Client: The target is a cupin type-2 domain-containing protein from Eubacteriales.

Target sequence: MNGEHIDMAQMPWTQIKPGADRITIHGEKCSAVLNRIVFGFPDYYHKHTNEQISYIVSGSCDFTVGELTYHAGQGDFIVIPSDTVHNATVTDPAGCTMLDIFSPRREEFPAGNPGWNAGNGV

Starting minibinder: MVSEERLKKIKKLVRMMINNPADNLNSQQLEKILGPEGMKVFRKKLVKAIDEADENGEIDYSDEEFAIT

Predicted starting complex, target first:
Amino acid sequence: MNGEHIDMAQMPWTQIKPGADRITIHGEKCSAVLNRIVFGFPDYYHKHTNEQISYIVSGSCDFTVGELTYHAGQGDFIVIPSDTVHNATVTDPAGCTMLDIFSPRREEFPAGNPGWNAGNGV
Amino acid sequence: MVSEERLKKIKKLVRMMINNPADNLNSQQLEKILGPEGMKVFRKKLVKAIDEADENGEIDYSDEEFAIT
């Protein structure tokens, strides 16, 4: 069985809404999702059954997990347990880019990687 | 004890953020309105309200446009 190499220079960002862009990579058991979010983007407190690990690629945010808020900058990780309410508020005026790892896959997000669904869908 | 007026405002904001995600404020704007202590109470009530809504089957997990993180 072969892996998949994804040349990120060739991957278009998908605008989810004004001020938020995303790239979704699905593997067999997990997802890696890049979110690029502008300063001033509205809060959206939510939860999901996936465990999530977020890594701050650039910029900064206030990351709320449950009732606690962490100030996170470039190079920081945040661990978000399954079924835990969370939100990220961008604090850097230049925006914030986050890499979110989900397990299991975040099925709601359409795949961006070219090899996905070549024989994996219905 | 939080003032009655402040608690009323916090409860209204919690309802608004659950029901109208597209019109939500961010934490910086909310803190200007609520102050640091009001913000702590707000977050606690918001978490509880989301958990209760989930238990009642009222949350639409398919709204990928708002589920950024």
């Amino acid at each position: 069985m072969n892996g998949e190499h994804i040349d990120m220079a060739q991957m278009p960002w998908t605008q989810i809404k004004p001020g938020a862009d995303r790239i979704t990579i699905h593997g067999e058991k997990c997802s890696a999702v890049l979110n690029r979010i502008v300063f001033g983007f509205p809060d959206y407190y939510h939860k999901h059954t996936n465990e999530q690990i977020s890594y701050i690629v650039s910029g900064s945010c206030d990351f709320t997990v449950g009732e606690l808020t962490y100030h996170a900058g470039q190079g920081d990780f945040i661990v978000i347990p399954s079924d835990t309410v969370h939100n990220a508020t961008v604090t850097d005026p230049a925006g914030c880019t986050m890499l979110d790892i989900f397990s299991p896959r975040r099925e709601e997000f359409p795949a961006g990687n070219p090899g996905w669904n070549a024989g994996n869908g219905v | 004890m939080v003032s009655e007026e402040r608690l009323k405002k916090i409860k209204k904001l919690v309802r608004m953020m659950i029901n109208n995600p597209a019109d939500n404020l961010n934490s910086q704007q909310l803190e200007k309105i609520l102050g640091p202590e009001g913000m702590k109470v707000f977050r606690k009530k918001l978490v509880k309200a989301i958990d209760e809504a989930d238990e009642n089957g009222e949350i639409d997990y398919s709204d990928e446009e708002f589920a950024i993180t």

Consultant: All structures and binding outcomes here are computed by a model, not measured.

Client: What comes of changing the binder's tyrosine 61 to alanine and glutamate 64 to arginine?

Consultant: Computed binding is about the same, so the starting design stays the running best. In this binder loop, Ala61 still lies against target Lys47 and adds a backbone hydrogen bond to it, suggesting the ring is dispensable. Arg64 loses the glutamate's contact with target Phe109 and finds no steady partner. One substitution could be masking the other.

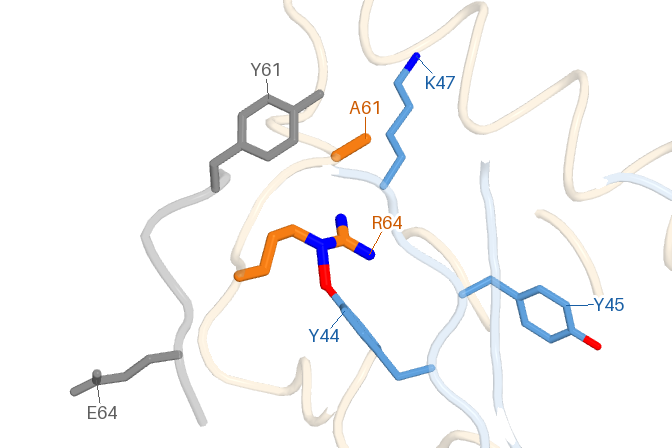
Tyrosine 61 to alanine and glutamate 64 to arginine, with the old binder overlaid on the new pose, old side chains gray, new ones orange, and target Tyr44, Tyr45 and Lys47 blue. In every panel, a dashed line is a polar contact in that particular model; the description keeps to bonds found in a majority of the models.

Client: And leucine 25 to isoleucine with phenylalanine 66 to tryptophan?

Consultant: This variant is level by the score and is set aside. Both positions are in loops. Ile25 only grazes target Asp43, where leucine makes a backbone hydrogen bond. Trp66 rests against target Lys17 and Tyr44 just as phenylalanine does, so the larger ring seems to add little.

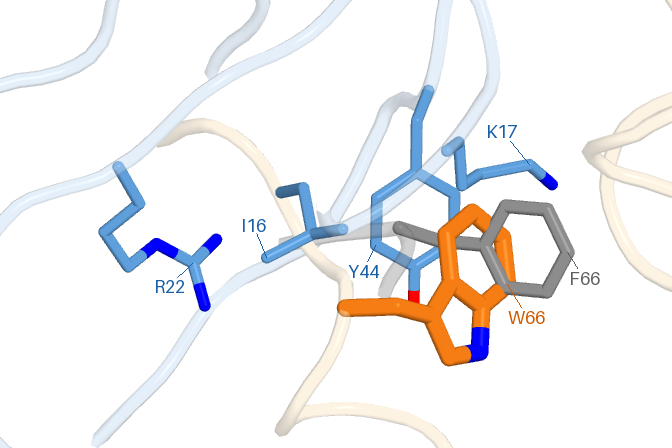
Phenylalanine 66 to tryptophan near target Ile16, Lys17, Arg22 and Tyr44, with the old binder overlaid on the new pose.

Client: How about arginine 43 to tyrosine?

Consultant: Predicted binding hardly moves, and arginine stays. This third-helix position trades a hydrogen bond to target Tyr45 for packing against target Tyr45 and Thr64. Binder Leu25 and Ser27 lose hydrogen bonds to target Asp43, which may cancel any benefit.

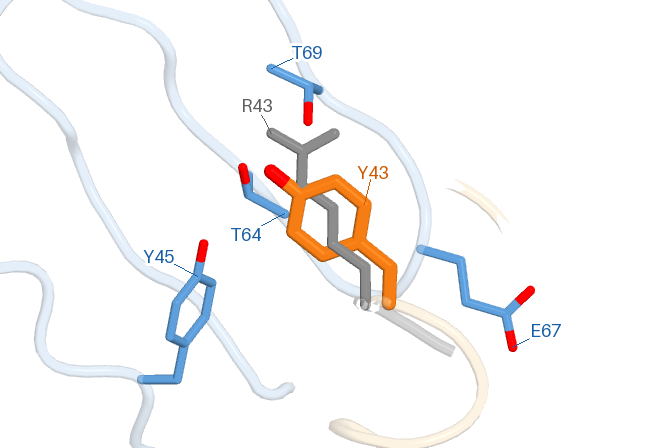
Arginine 43 to tyrosine beside target Tyr45, Thr64, Glu67 and Thr69.

Client: What does methionine 39 to tyrosine do?

Consultant: Computed binding goes up, making this the running best. The methionine, also in the third helix, has no steady target contact, whereas tyrosine hydrogen-bonds to target Tyr45. Binder Arg43 gives up its own bond to that residue and settles against target Thr64. A rigid ring tipped with a hydroxyl plausibly offers a polar contact that methionine cannot.

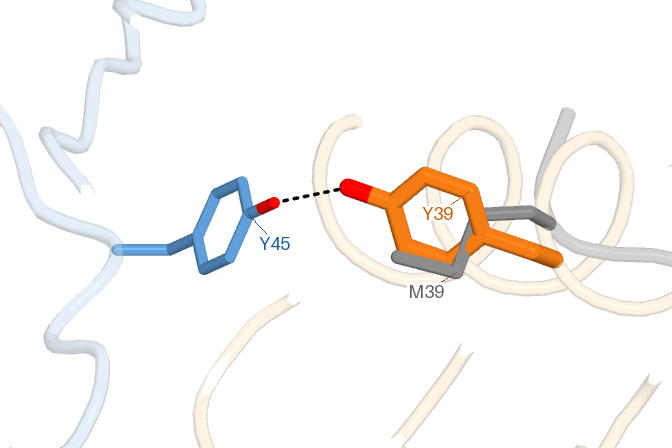
Methionine 39 to tyrosine beside target Tyr45.

Client: What about leucine 25 to asparagine?

Consultant: It is predicted to bind far worse and is dropped. Leu25 bonds backbone to backbone with target Asp43, but the variant cannot be placed reliably on the target, so there are no new contacts to read. Asparagine may change the loop's preferred shape, though that is conjecture.

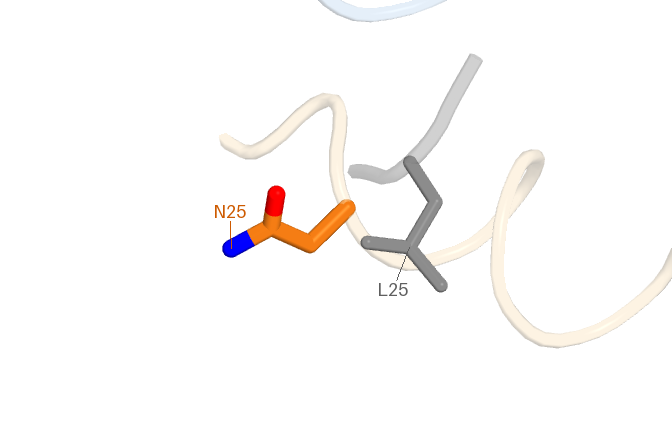
Leucine 25 to asparagine, overlaid on the earlier design's pose, with no target residue near enough to draw.

Client: Suppose glutamate 64 goes to leucine and threonine 69 to glycine?

Consultant: The pair comes out behind in the prediction and is not kept. In the running best, Glu64 hydrogen-bonds to target Tyr44 and His46 and forms a salt bridge with target Arg106. Leucine still touches His46 and reaches Arg106 through its backbone, but has no charge to pair. At the binder's end, Thr69 hydrogen-bonds to target His46 and His86, while glycine manages only a backbone bond to His46. Either loss could matter.

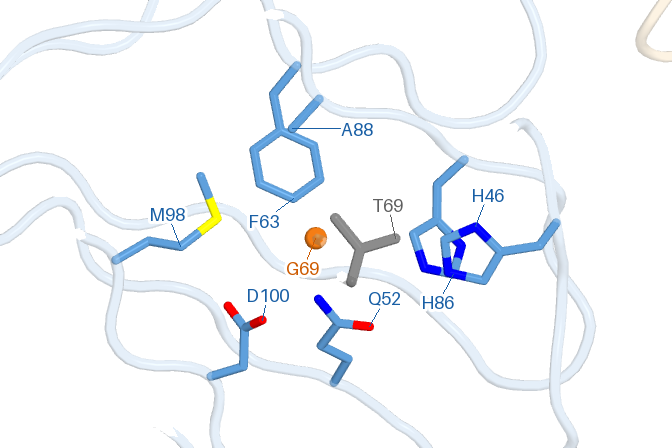
Threonine 69 to glycine among target His46, Gln52, Phe63 and His86.

Client: And threonine 69 to glycine by itself?

Consultant: That is inferior by the score, so threonine stays. Glycine's backbone bonds to target His46 and His86, but apparently does not replace the threonine side chain. Binder Glu64 also loses packing against target Tyr44 and His46, and binder Ile68 its backbone bond to target Asn35, hinting that a more flexible end unsettles the tail.

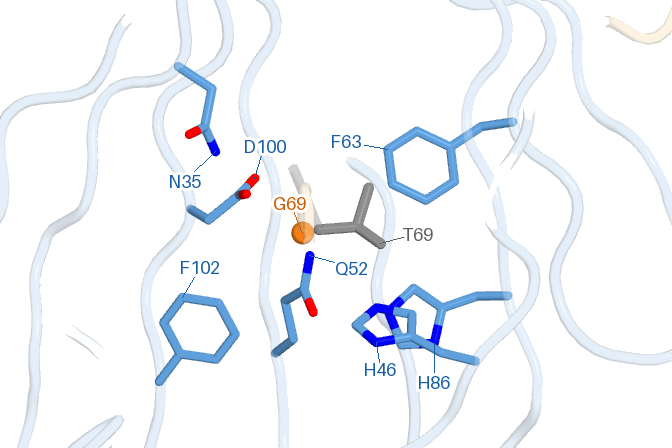
Threonine 69 to glycine near target Asn35, His46, Gln52 and His86.

Client: What if serine 27 to glutamate accompanies threonine 69 to glycine?

Consultant: The variant roughly ties with the running best in the prediction and is not adopted. In the second helix, Glu27 keeps the backbone bond to target Asp43, loses serine's hydrogen bond to target Thr89, and touches target Asp62 despite their like charges. Gly69's backbone now also reaches target Gln52. Since glycine alone does worse, glutamate seems to compensate, though the contacts don't clearly show how.

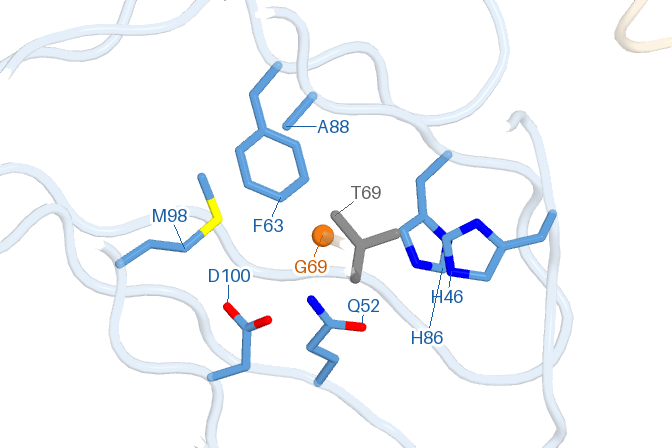
Threonine 69 to glycine with target His46, Gln52, His86 and Met98.

Client: How does alanine 22 to phenylalanine fare?

Consultant: Computed binding is essentially unchanged, and the running best stands. The loop alanine only brushes target Lys17 and Pro42, while the ring lies against target Lys17 and Tyr44. Binder Asn24 loses its hydrogen bond to the backbone of target Asp43, perhaps offsetting the added packing.

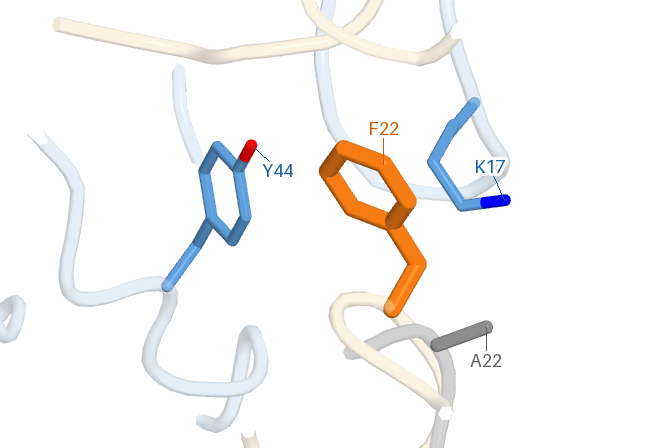
Alanine 22 to phenylalanine beside target Lys17 and Tyr44.

Client: And alanine 67 to aspartate?

Consultant: Computed binding goes down, so alanine stays. This tail residue keeps its backbone bond to target Arg22 and exchanges contact with target Tyr44 for a hydrogen bond to His46 and a salt bridge with Arg106. However, it sits near the negative target Glu108, and binder Glu64 loses its hydrogen bonds to Tyr44 and His46. The new acid may be competing for a site that Glu64 already serves.

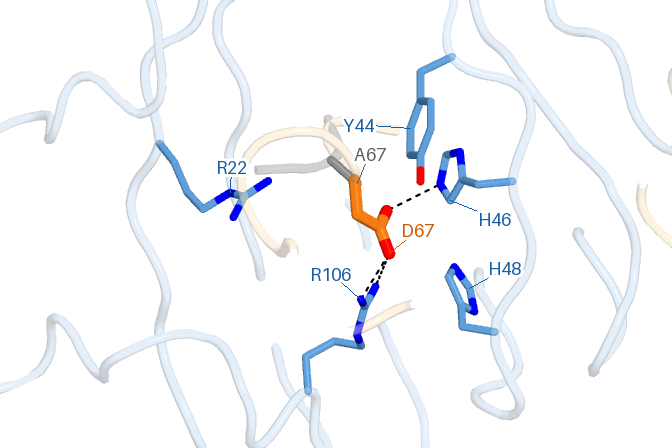
Alanine 67 to aspartate among target Arg22, Tyr44, His46, His48 and Arg106.

Client: What happens with arginine 43 to isoleucine?

Consultant: It is predicted to bind worse and is discarded. Arginine lies along target Tyr45 and Thr64 and hydrogen-bonds to the target's Thr69. Isoleucine keeps Tyr45 and touches target Glu67, but loses the rest. Given that tyrosine is tolerated in the starting design, this position may prefer a long side chain with a polar tip.

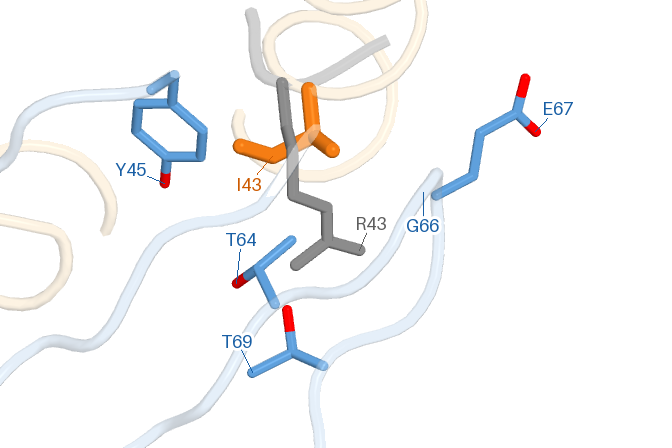
Arginine 43 to isoleucine near target Tyr45, Thr64, Glu67 and Thr69.

Client: And serine 27 to asparagine?

Consultant: It is far inferior by the score, and serine stays. Serine hydrogen-bonds to target Thr89 and, through its backbone, to target Asp43. The variant has no trustworthy placement, so contacts cannot explain the drop. Size alone is an unlikely cause, since glutamate is accommodated here alongside Gly69.

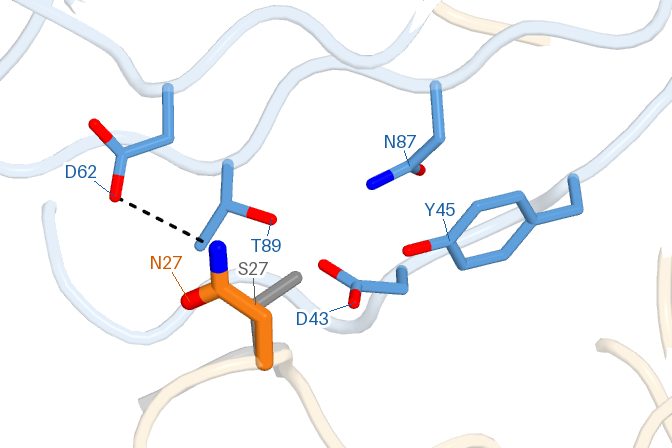
Serine 27 to asparagine near target Asp43, Tyr45, Asp62 and Thr89.

Client: What about leucine 25 to asparagine together with isoleucine 50 to valine?

Consultant: This pair comes out ahead in the prediction and becomes the running best. Val50, in the third helix, meets target Tyr45 and Val85 as isoleucine does, while Asn25 has no lasting target contact. Binder Ser27 and Gln28 gain hydrogen bonds to the backbones of target Asp43 and Gly40, respectively, and binder Tyr39 loses its bond to Tyr45. Asparagine alone does far worse, so the smaller valine may let the binder settle differently, but no variant tests valine alone.

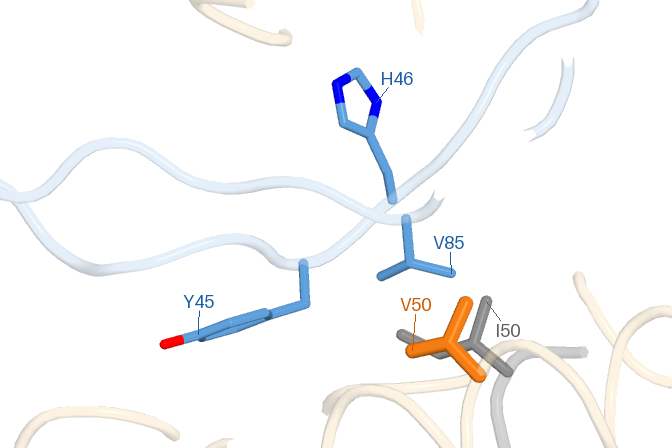
Isoleucine 50 to valine beside target Tyr45, His46 and Val85.

Client: From there, what does glutamate 64 to leucine do?

Consultant: Computed binding goes down sharply, so glutamate is retained. The variant yields no dependable bound structure. Leucine's side chain cannot reproduce the hydrogen bonds to target Tyr44 and His46 or the salt bridge with target Arg106, which suggests this design relies on that polar network.

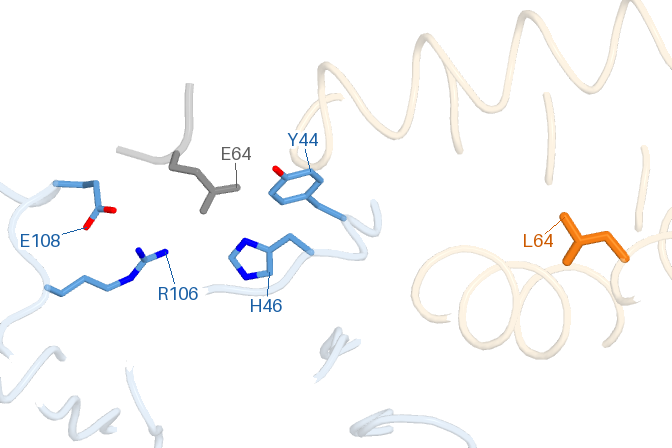
Glutamate 64 to leucine, overlaid on the earlier design's pose, near target Tyr44, His46, Arg106 and Glu108.

Client: And alanine 22 to phenylalanine on this running best?

Consultant: It is predicted to bind far better and takes over as the running best. Where alanine has no steady partner, the ring nestles among target Lys17, Phe41, Pro42 and Tyr44, a largely nonpolar patch suited to an aromatic group. Binder Met17 also gains contact with target Tyr45, and binder Thr69 with target Phe63. The same substitution is neutral without Asn25 and Val50, so that pair probably positions the loop to use the ring more fully.

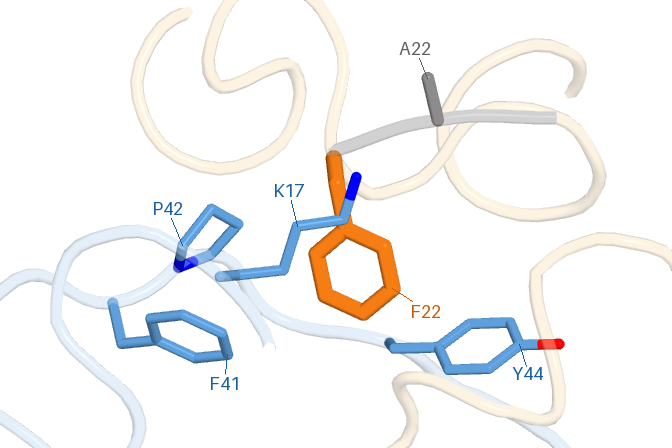
Alanine 22 to phenylalanine among target Lys17, Phe41, Pro42 and Tyr44, with the old binder overlaid on the new pose.

Client: How about glutamate 64 to proline with isoleucine 68 to alanine?

Consultant: The variant falls far behind in the prediction and is rejected. Proline keeps none of the glutamate's contacts. Ala68 loses isoleucine's hydrophobic contact with target Ile37 and Phe41, and its backbone bonds to target His46 instead of Asn35. Binder Glu65 and Phe66 lose contacts too, so the tail seems broadly disturbed, though the substitutions' shares cannot be separated.

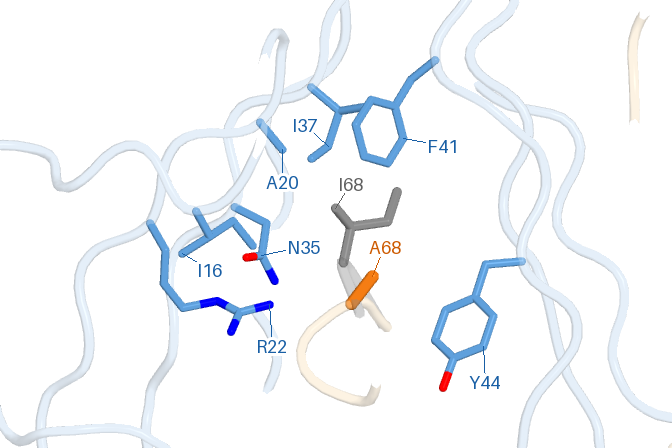
Isoleucine 68 to alanine near target Ile16, Asn35, Ile37 and Phe41.

Client: And threonine 69 to glycine in the present design?

Consultant: It is far inferior by the score, so threonine remains. Glycine makes backbone bonds to target His46, Gln52 and His86, but lacks the hydroxyl for the histidines and the contact with target Phe63. Binder Glu64 also lets go of His46, and binder Ile68 loses its bond to target Asn35. Threonine likely helps anchor the whole tail.

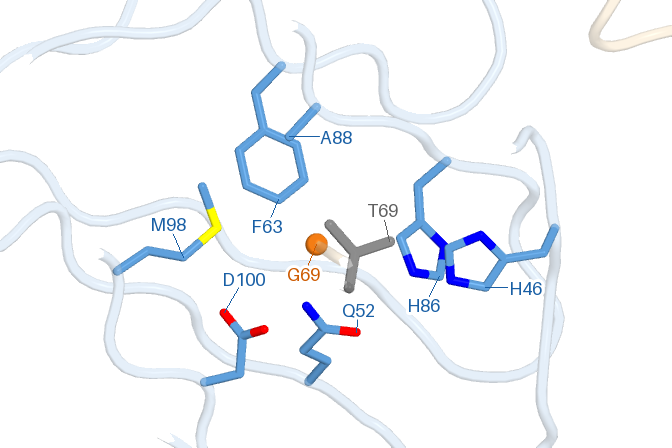
Threonine 69 to glycine surrounded by target His46, Gln52, Phe63 and His86.

Client: Which design is best overall?

Consultant: The one carrying methionine 39 to tyrosine, leucine 25 to asparagine, isoleucine 50 to valine and alanine 22 to phenylalanine. It is predicted to bind far better than the start, with a confidently modelled interface.

Its sequence: MVSEERLKKIKKLVRMMINNPFDNNNSQQLEKILGPEGYKVFRKKLVKAVDEADENGEIDYSDEEFAIT

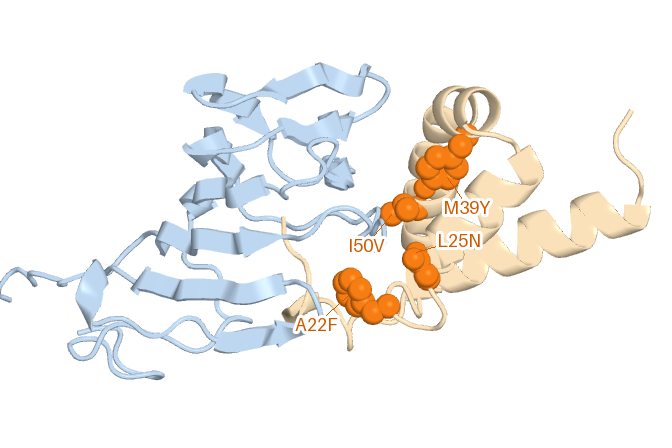
The whole final complex, with the target pale blue, the binder pale orange and side chains that differ from the start as orange spheres.

Client: So what does this target want from a binder?

Consultant: The predictions favor a well-anchored tail: glutamate at binder position 64 for target Tyr44, His46 and Arg106, threonine at 69 for target His46, His86 and Phe63, and probably a sizeable hydrophobic residue at 68 for target Ile37 and Phe41. They also favor an aromatic ring at binder position 22 against the patch around target Phe41 and Tyr44, when Asn25 and Val50 are present.

Along the binder's third helix, the favored design has tyrosine at 39, now hydrogen-bonded to target Asp43, and arginine at 43, now paired with target Asp62. Nonpolar binder Leu46, Val47 and Val50 cover target Tyr45 and Val85, while binder Asp51 and Asp54 pair with target Lys47, though of these only position 50 is varied.

The predictions disfavor leucine at binder position 64, glycine at 69, aspartate at 67, isoleucine at 43, asparagine at 27, and asparagine at 25 without Val50.